Interviewer: The target is an NAD-dependent epimerase/dehydratase family protein from Alcaligenaceae, and the site spans several of its helices, strands and loops.

Its sequence is: MPAQPLTGILYAGAGDIAKRCYQQLKHLAVPQWALRRNPNPAETDIPAIQADLTQADSLQQLPVCSHVLYTATPSERSEAGYAAVYETGLNNLLNALDLTALQRFVFVSSTAVYRASESWIDERNPTDPAQFNGIALVKAEQLLRERLGDKLVVIRFSGIYGPERLQWLQRLRKPGWVVPSSPGNWANRIHIDDVVQACSLLLQHPHPEALYVGTDDTPLEQIDLYTSLAEYIGITPPQRDDQAPAQGKRFSNQRLKQLGWTPKWPDTLAGYQAILSAL

The starting minibinder, 70 residues long, is: MNFDFLDKYSIDIEEDDDFLHIYIYDEDDDLDFDALQDYLAEELSDYNFYIGLMEDDEGEEAIYVYARRR

How do they meet?

Designer: The binder's third strand pairs with the backbone of target Val178, beside Trp177 and Tyr226. The loop after it reaches target Tyr82 and Asn133, while the first two strands meet target Arg77, Gln131 and Gln247. All structures and binding effects here are computed rather than measured, and may be mistaken.

Interviewer: Is swapping Glu55Phe together with Ile63Leu in the binder harmful or helpful?

Designer: Helpful, the prediction says. On the third strand, Glu55 forms a salt bridge with target Arg189. Phe55 gives that up but lies against target Trp168, Arg189, Leu225 and Tyr226, keeping the backbone hydrogen bond to Gln222. On the fourth strand, Leu63 touches target Trp177 just as isoleucine does. A ring plausibly suits the largely nonpolar surroundings of position 55, though neither swap can be credited alone. This variant becomes the baseline.

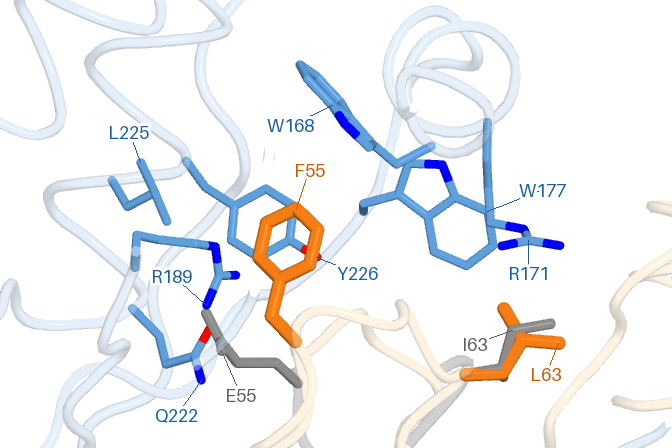
Glu55Phe and Ile63Leu, with old side chains in gray, new ones in orange, and target residues including Trp168, Trp177, Arg189 and Tyr226 in blue. The close-ups each come from a single predicted structure, whose polar contacts are dashed; the text goes by what most predictions agree on, which may be fewer bonds.

Interviewer: What does Glu58Leu do to the strength of the complex?

Designer: It is predicted to weaken it greatly, so the baseline stays. From its loop, Glu58 hydrogen-bonds to target Tyr82, Ser110 and Asn133. With leucine, the binder cannot be placed reliably. I infer that this polar spot needs hydrogen bonds that a hydrocarbon side chain cannot supply.

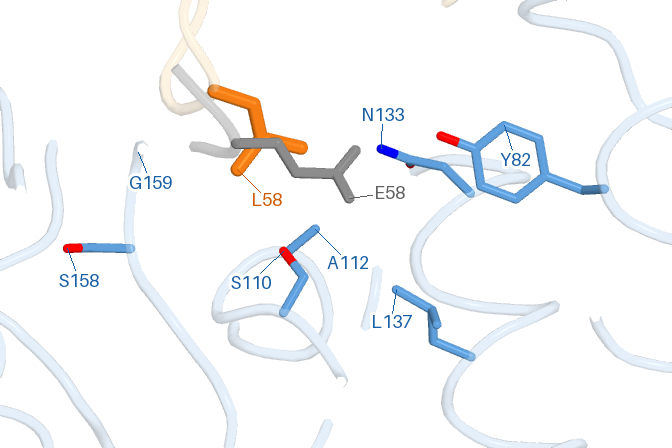
Glu58Leu with target Tyr82, Ser110, Ala112 and Asn133.

Interviewer: What happens to binding when the binder carries Leu53Glu and Glu58Asp?

Designer: Predicted binding deteriorates sharply, and both swaps are dropped. Leu53, on the third strand, rests against target Arg171, Trp177 and Tyr226 while its backbone pairs with Val178. The variant has no trustworthy bound structure. Glutamate may put charge against the aromatic rings, or the shorter Asp58 may fall short of its partners.

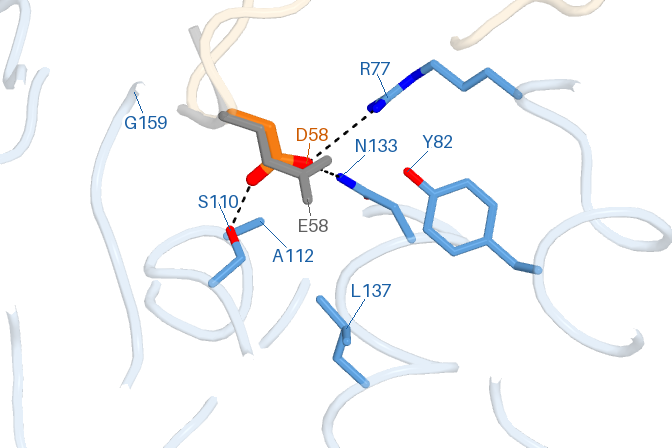
Glu58Asp with target Tyr82, Ser110 and Asn133.

Interviewer: True or false: Phe19Trp makes it a weaker binder.

Designer: False, it is predicted to become much stronger. Phe19, on the second strand, has no lasting contact with the target, whereas the larger tryptophan reaches target Pro245. Aromatic faces sit well on proline rings, which may explain the gain. Elsewhere, binder Ile13 gains a backbone hydrogen bond to target Gln131 and binder Tyr66 bonds to target Asp241, while binder Tyr50 loses its contacts. This is the new baseline.

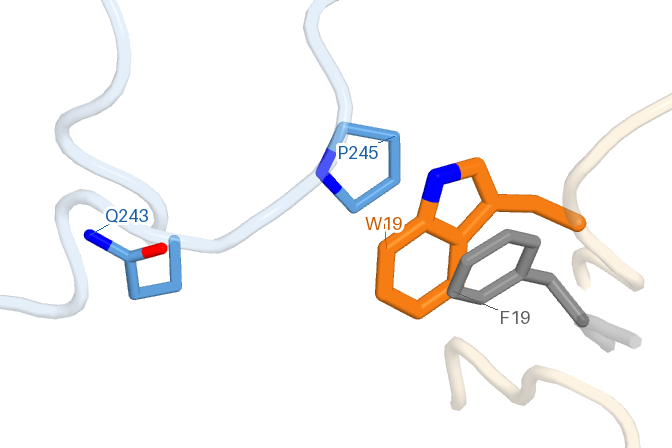
Phe19Trp with target Gln243 and Pro245.

Interviewer: Is Leu53Met with Asp57Lys harmful or helpful?

Designer: Very harmful, by prediction, and neither is kept. No dependable arrangement of the complex emerges. Loop residue Asp57 has a salt bridge to target Lys249, so lysine could turn attraction into repulsion. Flexible methionine might also fit beside target Trp177 less well than leucine.

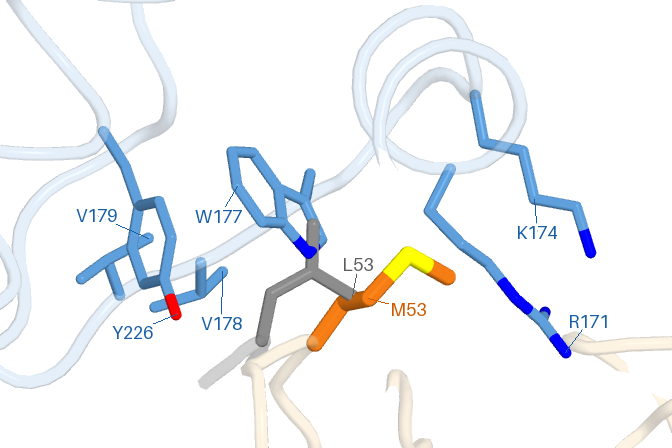
Leu53Met with target Arg171, Trp177 and Tyr226.

Interviewer: What does Leu53Pro do to the strength of the complex?

Designer: It weakens the modelled complex severely, so leucine stays. The binder's placement becomes uncertain. Proline lacks a backbone amide hydrogen and tends to distort strands, which probably disrupts the pairing with target Val178.

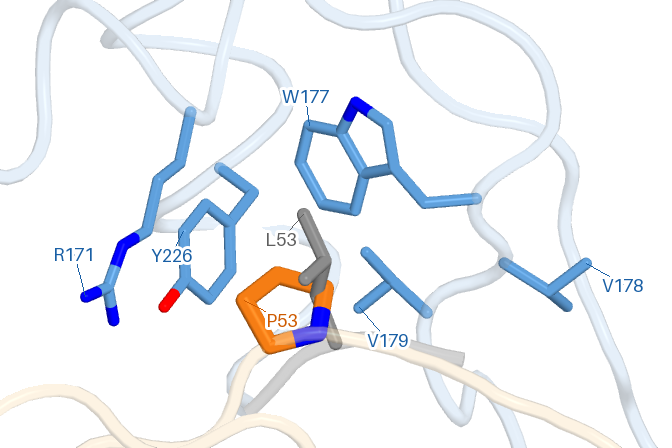
Leu53Pro with target Trp177, Val178 and Tyr226.

Interviewer: What happens to binding with Leu53Pro and Met54Lys together?

Designer: It is expected to deteriorate greatly, and the baseline holds. Here there is a structure to read. Pro53 touches target Trp177, Val179 and Tyr226, but the backbone bond to target Val178 passes to binder Ile51. Lys54 contacts target Gln222 as methionine does. The altered pairing fits the idea that proline disturbs this strand.

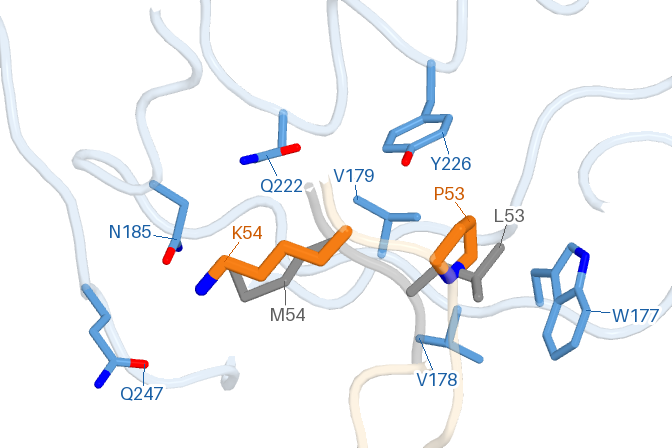
Leu53Pro and Met54Lys with target Trp177, Val178, Gln222 and Tyr226.

Interviewer: True or false: His21Phe with Ile51Leu makes it a weaker binder.

Designer: True, it is predicted to become weaker, and the pair is set aside. On the second strand, His21 touches target Pro245 and hydrogen-bonds to Gln247. Phenylalanine touches both but cannot make that bond, a likely cost. Position 51, on the third strand, only grazes target Val178 with either side chain.

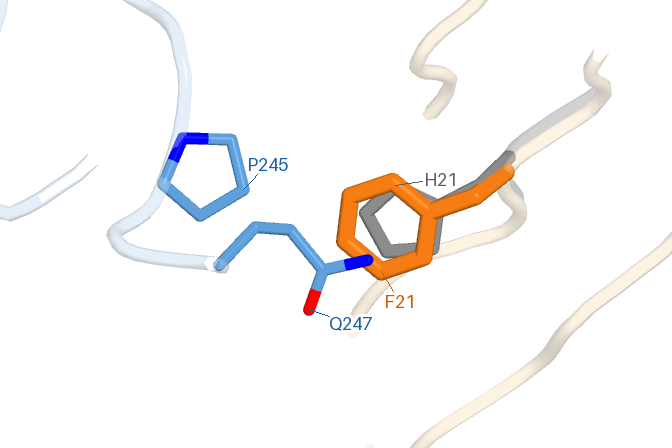
His21Phe with target Pro245 and Gln247.

Interviewer: Is His21Phe with Tyr50Phe harmful or helpful?

Designer: Harmful, going by the prediction, so neither carries forward. Phe21 adds contact with target Ala244 but again lacks the bond to Gln247. On the third strand, Phe50 meets target Val178 and Asp241, where Tyr50 has no stable contact. However, binder Trp19 leaves target Pro245, and binder Asp57 and Tyr66 lose hydrogen bonds. The added packing seems not to repay those losses.

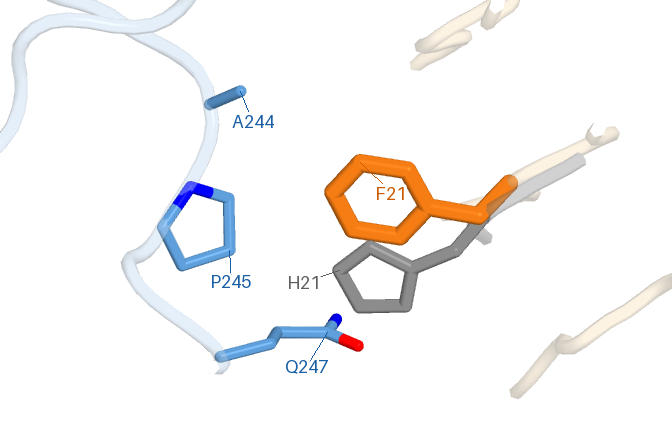
His21Phe with target Ala244, Pro245 and Gln247.

Interviewer: What do Leu53Arg and Phe55Tyr do to the strength of the complex?

Designer: They lower its computed strength drastically, and the baseline stands. Without a credible bound structure, the cause is conjecture. Arg53 would bring positive charge near target Arg171, and Tyr55 would add a hydroxyl where phenylalanine nestles against target Leu225 and Leu229.

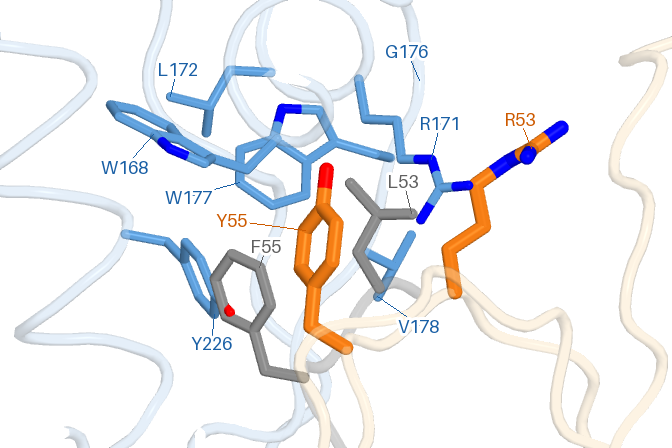
Leu53Arg and Phe55Tyr with target Trp168, Arg171, Trp177 and Tyr226.

Interviewer: What happens to binding when the binder carries Ile13Thr and Leu53Tyr?

Designer: Modelled binding falls steeply, so both are discarded. On the first strand, Thr13 loses the backbone bond that Ile13 makes to target Gln131. Tyr53 keeps target Trp177 and the Val178 pairing but loses Arg171 and Tyr226. Binder Phe33 also comes off target Trp177. Tyrosine may be too bulky here, though either swap could be responsible.

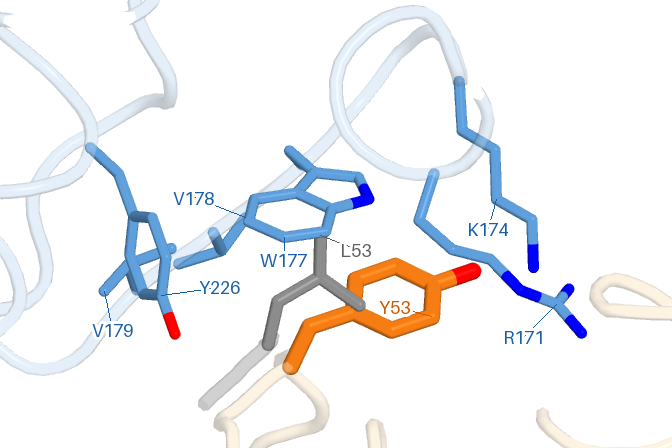
Leu53Tyr with target Arg171, Trp177, Val178 and Tyr226.

Interviewer: True or false: Ser10Ala with His21Ser makes it a weaker binder.

Designer: True, weaker binding is predicted, and the baseline is unchanged. Ser10, on the first strand, hydrogen-bonds to target Arg77, including its backbone, while alanine merely touches it. Ser21 appears too short to reach target Pro245 and Gln247, and binder Tyr23 loses its bond to Gln247 too. Both sites may contribute.

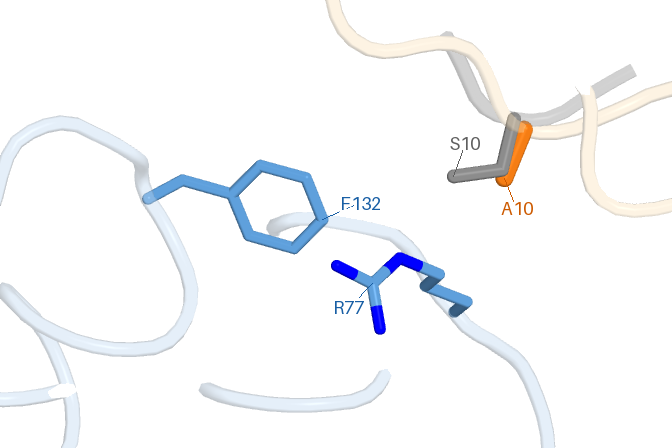
Ser10Ala with target Arg77 and Phe132.

Interviewer: Is Glu14Asn with Leu63Phe harmful or helpful?

Designer: Strongly harmful, as modelled, so neither is adopted. Glu14, on the first strand, has a salt bridge to target Arg115, whereas neutral Asn14 just brushes target Gln131. Phe63 keeps target Trp177 and adds Arg171, but binder Ile13 and Tyr23 lose their hydrogen bonds to the target. The missing charge or the extra bulk could be to blame.

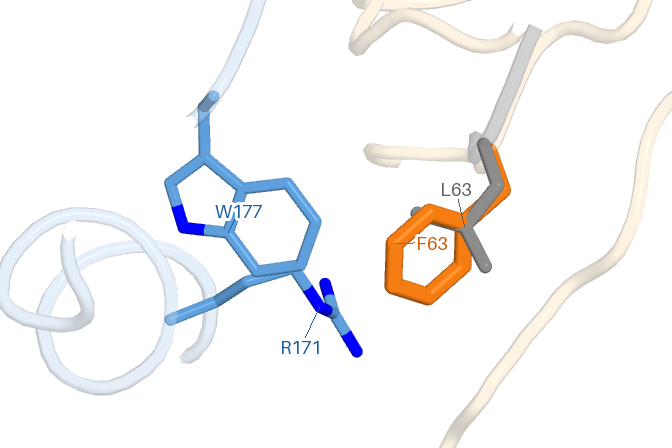
Leu63Phe with target Arg171 and Trp177.

Interviewer: What do Ile13Val and His21Phe do to the strength of the complex?

Designer: They are predicted to weaken it, so the baseline remains. Val13 only skims target Gln131, without the backbone bond. Phe21 still lies against target Pro245 and Gln247, but neither it nor binder Tyr23 hydrogen-bonds there. That again suggests histidine's polar ring matters, although no variant changes it alone.

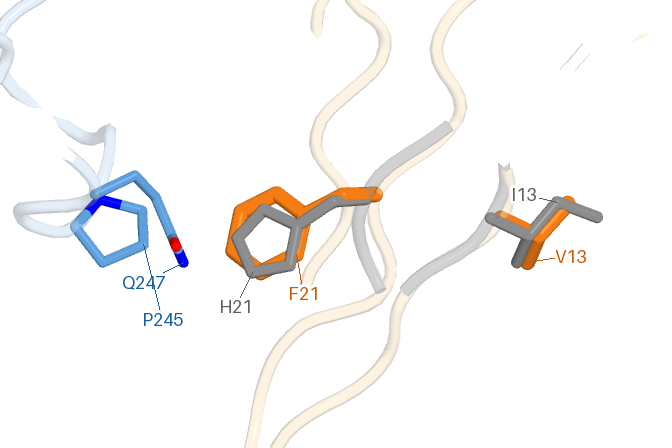
His21Phe and Ile13Val with target Pro245 and Gln247.

Interviewer: Which design is best overall?

Designer: The one carrying Phe19Trp, Glu55Phe and Ile63Leu. It is predicted to bind far better than the start, with a confidently modelled interface.

Its sequence is: MNFDFLDKYSIDIEEDDDWLHIYIYDEDDDLDFDALQDYLAEELSDYNFYIGLMFDDEGEEALYVYARRR

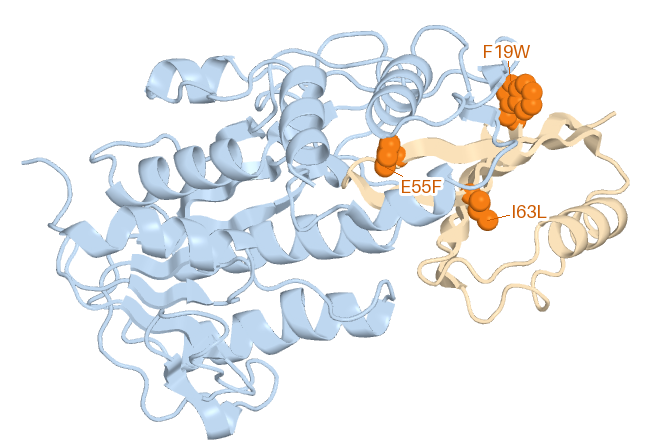
The whole final complex, with the target pale blue, the binder pale orange, and the Phe19Trp, Glu55Phe and Ile63Leu side chains as orange spheres.

Interviewer: What does this target want from a binder?

Designer: The predictions favor a nonpolar center, with binder Leu53, Phe55 and Leu63 covering the patch formed by target Trp168, Trp177 and Tyr226, and a regular strand pairing with target Val178. They also favor tryptophan at binder position 19, large enough to reach target Pro245.

Around that, they favor matched polar groups. Binder Glu58 serves target Tyr82 and Asn133. On the less certain evidence of paired swaps, binder Glu14 and Asp57 suit target Arg115 and Lys249, while binder Ser10 and His21 supply hydrogen bonds to target Arg77 and Gln247.

They argue most directly against proline at binder position 53 and leucine at 58. The paired swaps also caution against charge or extra bulk at 53, and against trading hydrogen bonds or salt bridges for more nonpolar contact.